# Side-chain changes in a minibinder against a carboxymuconolactone decarboxylase family protein

The site on this target, a carboxymuconolactone decarboxylase family protein from Planctomycetota, mixes hydrophobic side chains with lysines and glycine-containing loops. A binder has to cover the nonpolar surface without stranding the charged and polar groups around it. All structures and binding outcomes described here come from computation, and none has been measured.

Target sequence: MATITPIDPAAATGRAKEIFEGPLKGKSFNIFKAMAVAPAALDAYLGMSGALSKGVLTPAEREVIHLSLGQARSCDYCVAAHTAIGKGAGMTEAQTIEARKGTMADPRLNAMAKFVLQLEEKKGFASEADVAAFRKAGYTDAHLAETIAHVGLATFTNYFNHVNHTPVDFPPAPAI

Starting binder, 65 residues: SETDEEFVDRQMEENPEEMEDVMREVENDPDYKDAIANASSERHAEEIAMDFLTRRAYKFYGEYL

Modelled complex:
């Protein structure tokens, strides 16, 4: 049972109604219906996600961040959603499983998974060697800044779904 | 548990206008056209079509997630 009583988009009023009739039209997933009880929280999430979608990270690089952290934090909702989105970003199902395991055949994607898992383990205190390996894979300071922002975004959704017990409304991720 | 195909079917029922746009984009995708042209059987063509439709739906619905 979800902790938050979700907003029904068909009955939404005020700012929530504007969001479900605008940017989230046809995209009223359970996480958003729950966030919408506090429109400021939903707006903050969408604003951050929207801004980052225009950045230097590729869709696949973004999904590696969210899959690796989602798996490491046992967020079933996040792992299911980002497995689906990963496929939409051009990842194979095998690549989504690799990202969840934190070791990937593609060296550039592998470096992303390794870096964010080091951040997770070290509570953000990346070593000089961690940053050097990230840069060696070809990532710039802009990639570094956006990766850290995505860790923040992932933490928001991971913690939200943990507290809320958000019902999964994507196909479950493959067992690993 | 819901499969990728069942997810797409649910979107067809719940969001028909959005799914019509998704299907149009698949039909106009050069990679889709090439894959269909090289399909080894009618069953293989159906598998290709479902795969492209699923991936494009996930691209559309994954915005903001």
């Amino acid at each position: 049972m979800a902790t938050i009583t979700p907003i029904d988009p068909a009955a939404a009023t005020g700012r929530a109604k504007e969001i479900f009739e605008g940017p989230l039209k046809g995209k009223s997933f359970n996480i958003f219906k729950a966030m919408a009880v506090a429109p400021a929280a939903l707006d903050a999430y969408l604003g951050m996600s929207g801004a980052l979608s225009k950045g230097v990270l590729t869709p696949a690089e973004r999904e590696v961040i969210h899959l690796s952290l989602g798996q490491a934090r046992s967020c079933d909702y996040c792992v299911a959603a980002h497995t689906a989105i990963g496929k939409g970003a051009g990842m194979t199902e095998a690549q989504t499983i690799e990202a969840r395991k934190g070791t990937m055949a593609d060296p550039r994607l592998n470096a992303m998974a390794k870096f964010v898992l080091q951040l997770e383990e070290k509570k953000g205190f990346a070593s000089e060697a961690d940053v050097a390996a990230f840069r060696k894979a070809g990532y710039t300071d802009a990639h570094l800044a956006e990766t850290i922002a995505h860790v923040g975004l992932a933490t928001f959704t991971n913690y939200f779904n943990h507290v809320n017990h958000t019902p999964v409304d994507f196909p479950p991720a493959p067992a690993i | 548990s819901e499969t990728d195909e069942e997810f797409v079917d649910r979107q067809m029922e719940e969001n028909p206008e959005e799914m019509e746009d998704v299907m149009r984009e698949v039909e106009n995708d050069p990679d889709y056209k090439d894959a269909i042209a090289n399909a080894s059987s009618e069953r293989h063509a159906e598998e290709i079509a479902m795969d492209f439709l699923t991936r494009r739906a996930y691209k559309f619905y994954g915005e903001y997630l």

Each trial changes the parent, meaning the best design so far. Changed residues always belong to the binder.

## Trial 1: Glu2 to Lys, Gly62 to Ala, Leu65 to Phe

With Glu2 to Lys, Gly62 to Ala and Leu65 to Phe, predicted association deteriorates. Ala62 packs on target Ile85, and terminal Phe65 adds target Ala81 to leucine's hydrophobic contacts. However, Lys2 leaves the target, and binder Arg10 and Tyr64 lose hydrogen bonds to target Asp169 and Ser49, respectively. The added bulk may displace the binder.

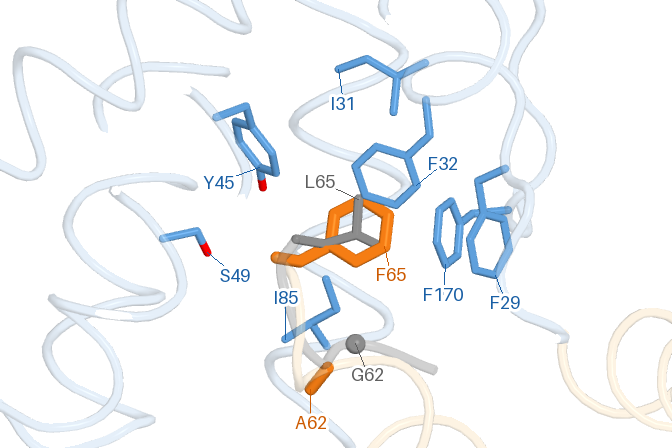
Leu65 to Phe and Gly62 to Ala near target Phe29, Phe32, Ile85 and Phe170, with old side chains gray, new ones orange and target residues blue. Each close-up shows one of several predicted models, with close polar atoms joined by dashes; the text counts only contacts that most of the models share.

## Trial 2: Thr3 to Tyr, Glu63 to Trp

After Thr3 to Tyr and Glu63 to Trp, the binder is predicted to hold the target far more loosely than the parent does. Glu63, in the C-terminal loop, forms a salt bridge with target Lys27, which neutral tryptophan only grazes. Tyr3 picks up target Pro172 as binder Ser1 releases it. The lost charge pair is the likelier cause.

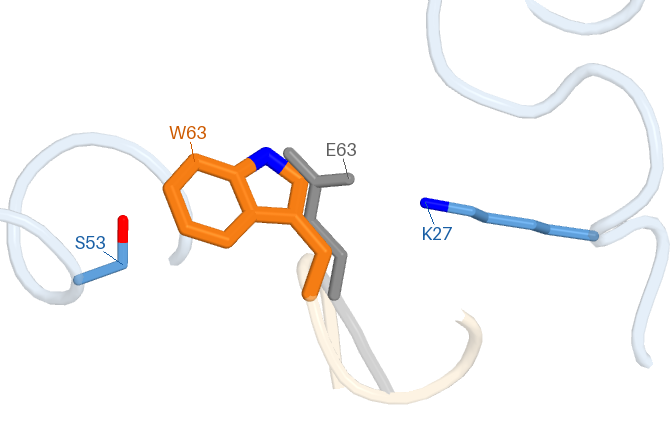
Glu63 to Trp beside target Lys27 and Ser53.

## Trial 3: Glu17 to Tyr, Tyr64 to Lys

For the Glu17 to Tyr, Tyr64 to Lys variant, modelled binding is much worse, and no reliable pose emerges. Glu17 in helix 2 merely brushes target Lys25, whereas Tyr64 rests against target Pro23, Leu46 and Gly50. Replacing its ring with a charge on that nonpolar surface probably does most of the damage.

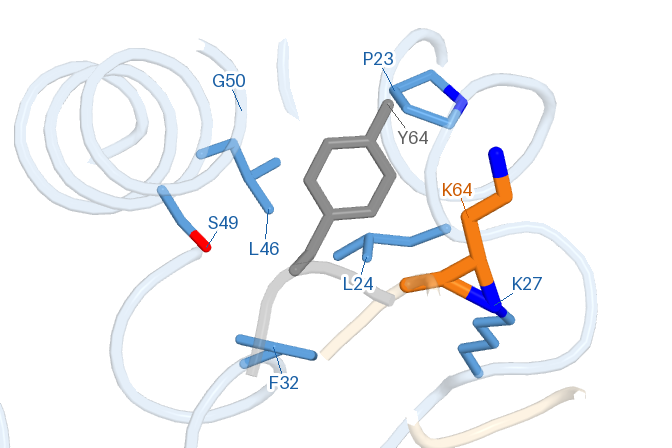
Tyr64 to Lys among target Pro23, Leu24, Lys27, Phe32 and Leu46.

## Trial 4: Asp31 to Ala, Tyr61 to Phe

The form with Asp31 to Ala and Tyr61 to Phe performs better than the parent in prediction, and both changes carry forward. In helix 4, Phe61 keeps the contact with target Phe29 and trades target Lys27 for Gly26. Dropping the hydroxyl may suit this aromatic neighbour. Position 31 in helix 3 makes no stable contact, but an indirect contribution remains possible.

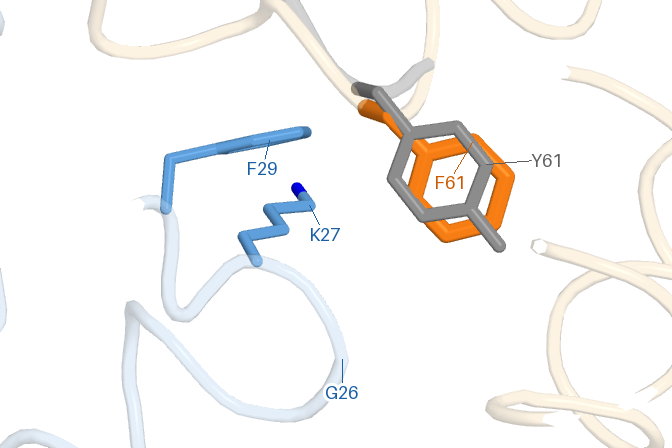
Tyr61 to Phe beside target Gly26, Lys27 and Phe29.

## Trial 5: Met12 to Lys, Thr54 to Ile, Leu65 to Ile

Combining Met12 to Lys, Thr54 to Ile and Leu65 to Ile gives stronger predicted binding, and this design becomes the parent. Ile65 meets the same target residues as leucine: Phe29, Phe32, Ile85 and Phe170. Positions 12 and 54, in helices 1 and 4, stay off the interface. The contacts do not explain the gain, although a better-fitting branch or a steadier fold could.

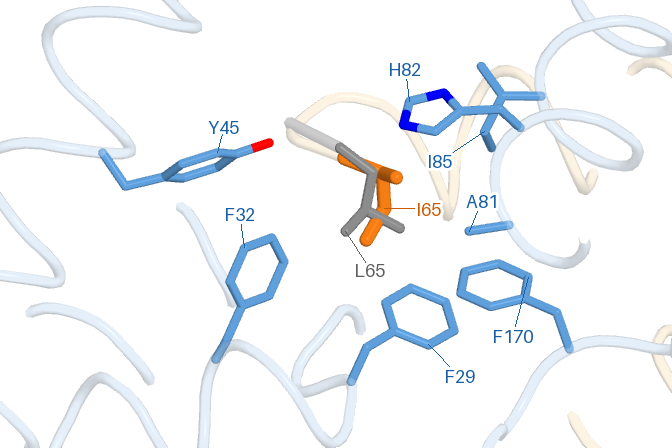
Leu65 to Ile among target Phe29, Phe32, Ile85 and Phe170.

## Trial 6: Phe7 to Asn, Ile65 to Arg

With Phe7 to Asn and Ile65 to Arg, computed association falls sharply and the binder cannot be placed with confidence. In the parent, Phe7 of helix 1 covers target Phe29, Phe170 and Pro171, and Ile65 shares both phenylalanines. Polar or charged replacements presumably cost too much to bury there.

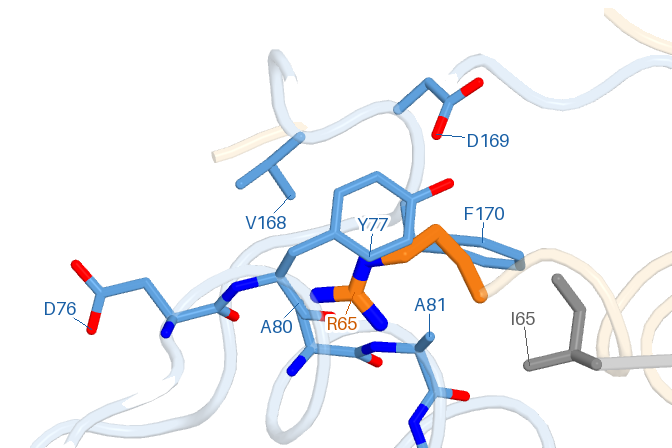
Ile65 to Arg, overlaid on the parent's pose, near target Tyr77, Ala81, His82 and Phe170.

## Trial 7: Phe7 to Trp, Asp34 to Glu, His44 to Asn

After Phe7 to Trp, Asp34 to Glu and His44 to Asn, the expected hold is about as tight as that of the parent, which is retained. Trp7 preserves phenylalanine's packing and adds a hydrogen bond to the backbone of target Asp169, while binder Glu2 loses target Pro171. Positions 34 and 44 lie off the interface. Position 7 evidently has room for a larger ring.

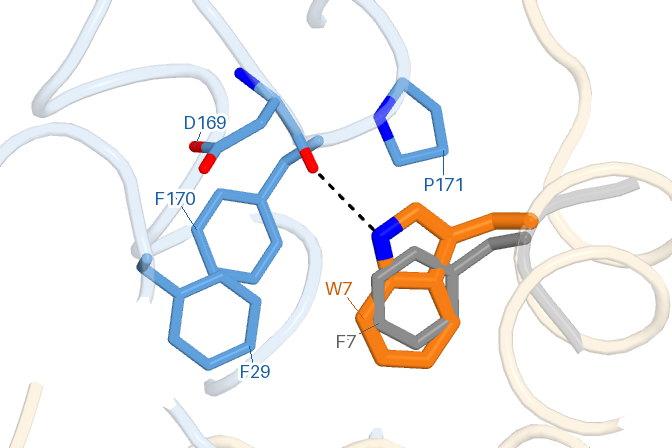
Phe7 to Trp against target Phe29, Asp169, Phe170 and Pro171.

## Trial 8: Arg10 to Lys, Asn15 to Gln

For the Arg10 to Lys, Asn15 to Gln variant, predicted binding is far worse, with no dependable pose. In the parent, Arg10 of helix 1 hydrogen-bonds to the backbone of target Asp169, and Asn15 in the following loop lies against target Gly26. Both changes are conservative, so reach and geometry may matter as much as charge.

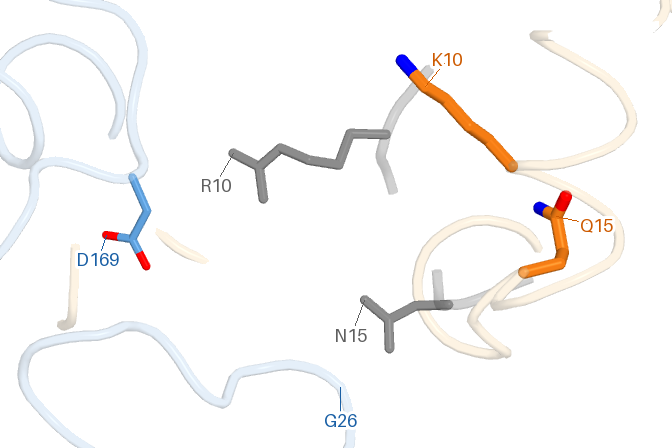
Arg10 to Lys and Asn15 to Gln, overlaid on the parent's pose, with target Gly26 and Asp169.

## Trial 9: Tyr58 to Trp, Phe61 to Glu

The form with Tyr58 to Trp and Phe61 to Glu falls far below the parent in prediction, and its placement is uncertain. Tyr58 in helix 4 fits against target Ala84, Lys87 and Pro171, where tryptophan may be too large. Glu61 would put a carboxylate in place of the ring on target Phe29. Either could be disruptive.

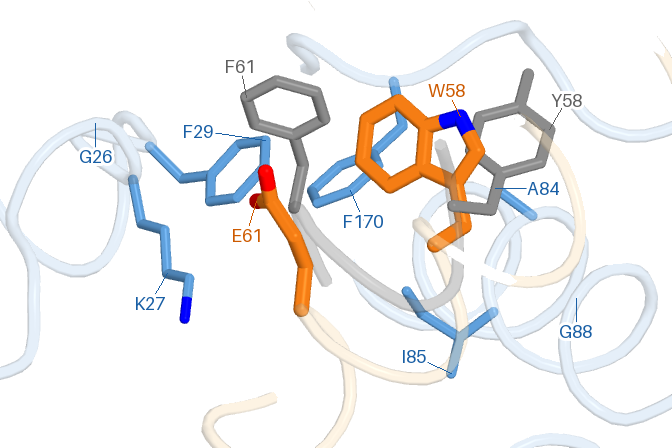
Tyr58 to Trp and Phe61 to Glu near target Gly26, Phe29, Ala84 and Ile85.

## Trial 10: Arg10 to Glu, Arg55 to Asn, Phe60 to Pro

Arg10 to Glu, Arg55 to Asn and Phe60 to Pro together give much weaker modelled binding and no trustworthy pose. Glutamate cannot donate Arg10's hydrogen bond. Asparagine is probably too short to reach the backbone of target Lys87 and Met91, as Arg55 does from helix 4. Proline may distort that helix where Phe60 meets target Lys27.

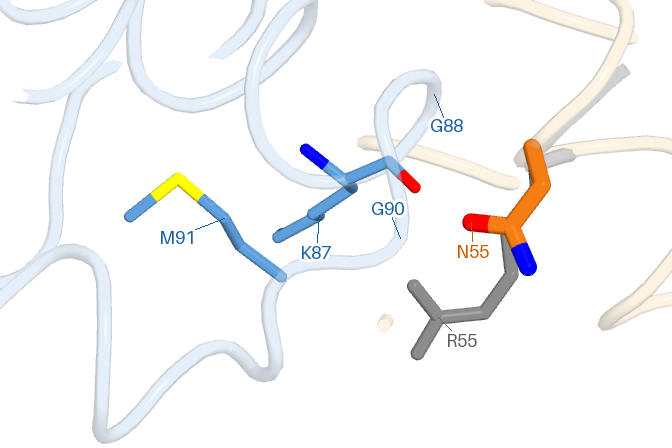
Arg55 to Asn, overlaid on the parent's pose, near target Lys87, Gly88, Gly90 and Met91.

## Trial 11: Gly62 to Trp, Tyr64 to Phe

With Gly62 to Trp and Tyr64 to Phe, association is predicted to deteriorate. Trp62 reaches the target patch used by binder Ile65, which loses target Phe29. Phe64 gives up target Pro23 and the hydrogen bonds from its own backbone to target Tyr45 and Ser49, and binder Glu63 loses its salt bridge. Despite new hydrogen bonds elsewhere, the large ring seems to push the C-terminal loop out of position.

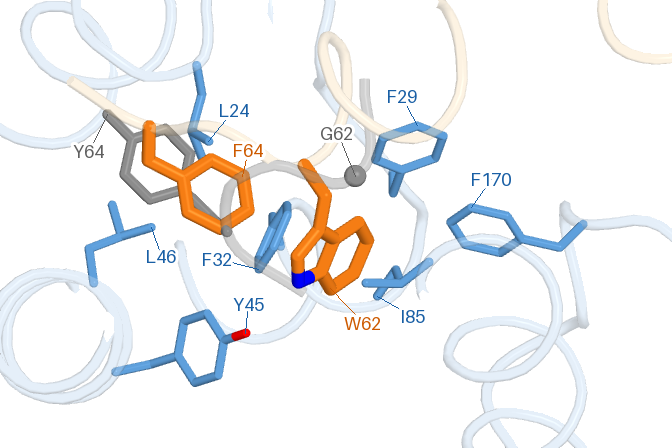
Tyr64 to Phe and Gly62 to Trp, with the parent overlaid on the new pose, among target Phe29, Phe32, Tyr45 and Ile85.

## Trial 12: Glu18 to Lys, Lys59 to Asn, Phe60 to Met

After Glu18 to Lys, Lys59 to Asn and Phe60 to Met, the computed hold is looser than the parent's. Lys18 in helix 2 packs on target Gly26 and Lys27, bringing like charges together. Met60 loses the backbone hydrogen bond and most of the packing that Phe60 has with that lysine. Asn59 keeps target Gly88, so the surroundings of target Lys27 are the likelier problem.

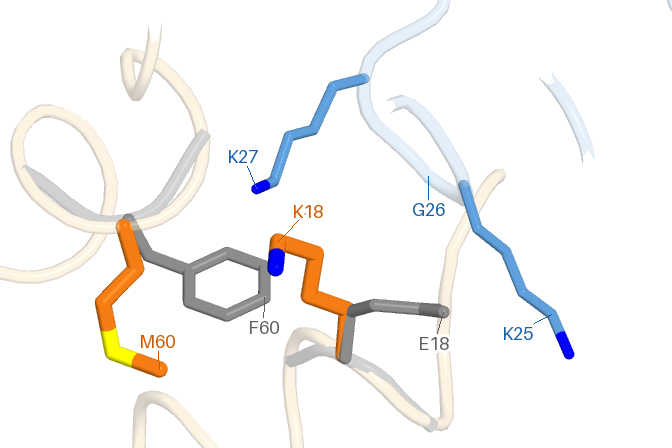
Glu18 to Lys and Phe60 to Met around target Lys25, Gly26 and Lys27.

## Trial 13: Asp4 to Gln, Arg10 to Met

For the Asp4 to Gln, Arg10 to Met variant, the interface is predicted to bind worse. Gln4 in helix 1 gains packing on target Pro171 but reduces the salt bridge with target Lys87 to a hydrogen bond. Met10 makes no lasting contact, so the bond to target Asp169 disappears. The new packing apparently cannot offset these polar losses.

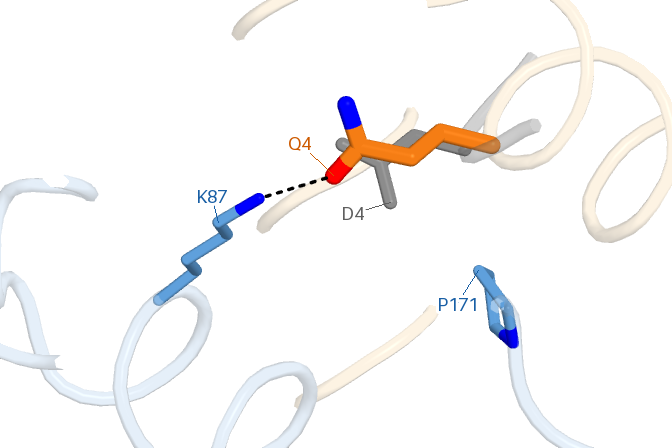
Asp4 to Gln beside target Lys87 and Pro171.

## Trial 14: Glu18 to Gln, Arg55 to Leu, Glu63 to Asp

The form with Glu18 to Gln, Arg55 to Leu and Glu63 to Asp performs worse than the parent in prediction. Asp63 keeps the salt bridge to target Lys27, and Gln18 packs on target Gly26. Leu55 touches target Lys87 but cannot supply arginine's hydrogen bonds, a plausible cause. Binder Tyr58 and Tyr64 also lose some packing.

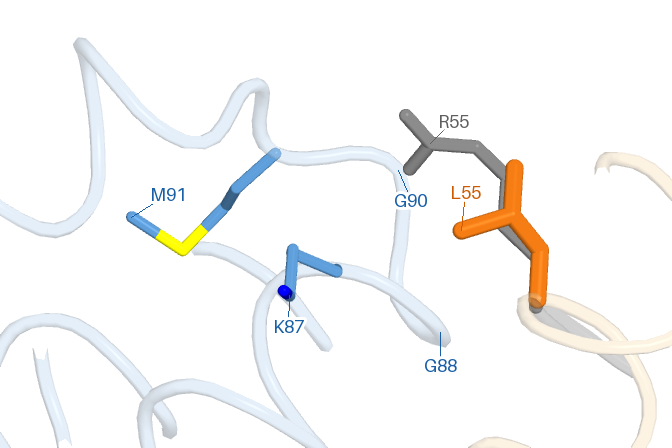
Arg55 to Leu near target Lys87, Gly88, Gly90 and Met91.

## Trial 15: Glu18 to Ala, Lys59 to Glu, Phe60 to Leu

Glu18 to Ala, Lys59 to Glu and Phe60 to Leu together give far weaker predicted binding. Ala18 leaves the target, Glu59 only skims target Gly88, and Leu60 packs on target Lys27 without the backbone hydrogen bond. Binder Tyr58 and Tyr64 lose target Pro171 and Phe32, respectively. Target Gly88 lies at a helix end, whose partial negative charge may disfavor glutamate.

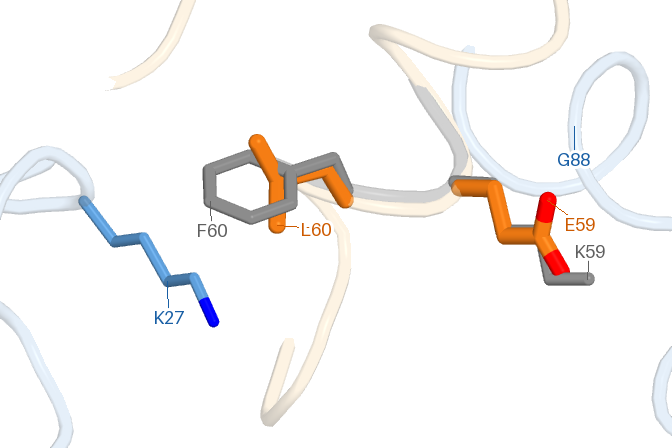
Phe60 to Leu and Lys59 to Glu with target Lys27 and Gly88.

## Trial 16: Phe7 to Gln, Phe60 to Met

With Phe7 to Gln and Phe60 to Met, modelled association deteriorates greatly and no credible pose remains. Met60 is compatible with a pose in trial 12, which points toward Gln7. Like asparagine, it is presumably a poor substitute for a ring against target Phe29, Phe170 and Pro171.

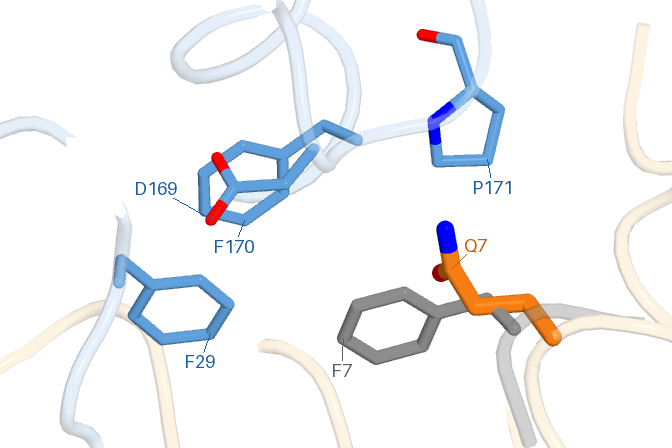
Phe7 to Gln, overlaid on the parent's pose, against target Phe29, Asp169, Phe170 and Pro171.

## What the target wants from a binder

The best design comes from trial 5 and carries Met12 to Lys, Asp31 to Ala, Thr54 to Ile, Tyr61 to Phe and Leu65 to Ile. It is predicted to bind far better than the starting design, with a confidently modelled interface.

Final sequence: SETDEEFVDRQKEENPEEMEDVMREVENDPAYKDAIANASSERHAEEIAMDFLIRRAYKFFGEYI

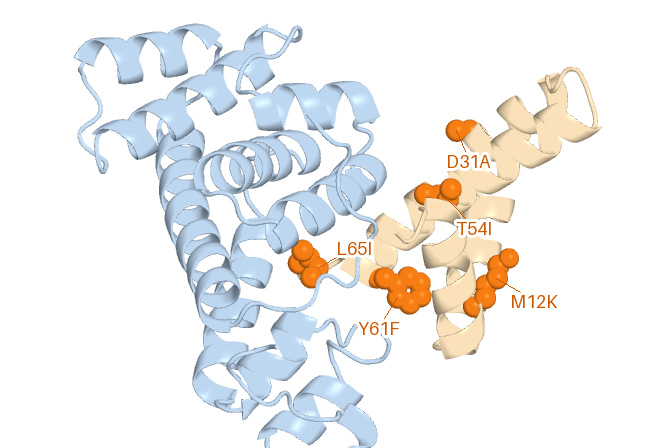
The final complex, with the target pale blue, the binder pale orange and side chains that differ from the start as orange spheres.

Because every trial combines changes, preferences at single positions are inferences. The predictions favor a hydrophobic centre around target Phe29, Phe32, Ile85 and Phe170, supplied by binder Phe or Trp at 7, Phe at 61 and a branched aliphatic residue at 65. Binder Tyr58, Phe60 and Tyr64 extend the packing, and Gly62 appears to leave the C-terminal loop the room it needs.

At the rim, the predictions favor binder Asp4, Glu17 and Glu63 opposite target Lys87, Lys25 and Lys27, respectively, with binder Arg10 and Arg55 reaching the target backbone. They disfavor polar or charged side chains in the hydrophobic centre, extra bulk at binder position 62, positive charge beside target Lys27, and added packing that costs a salt bridge or hydrogen bond.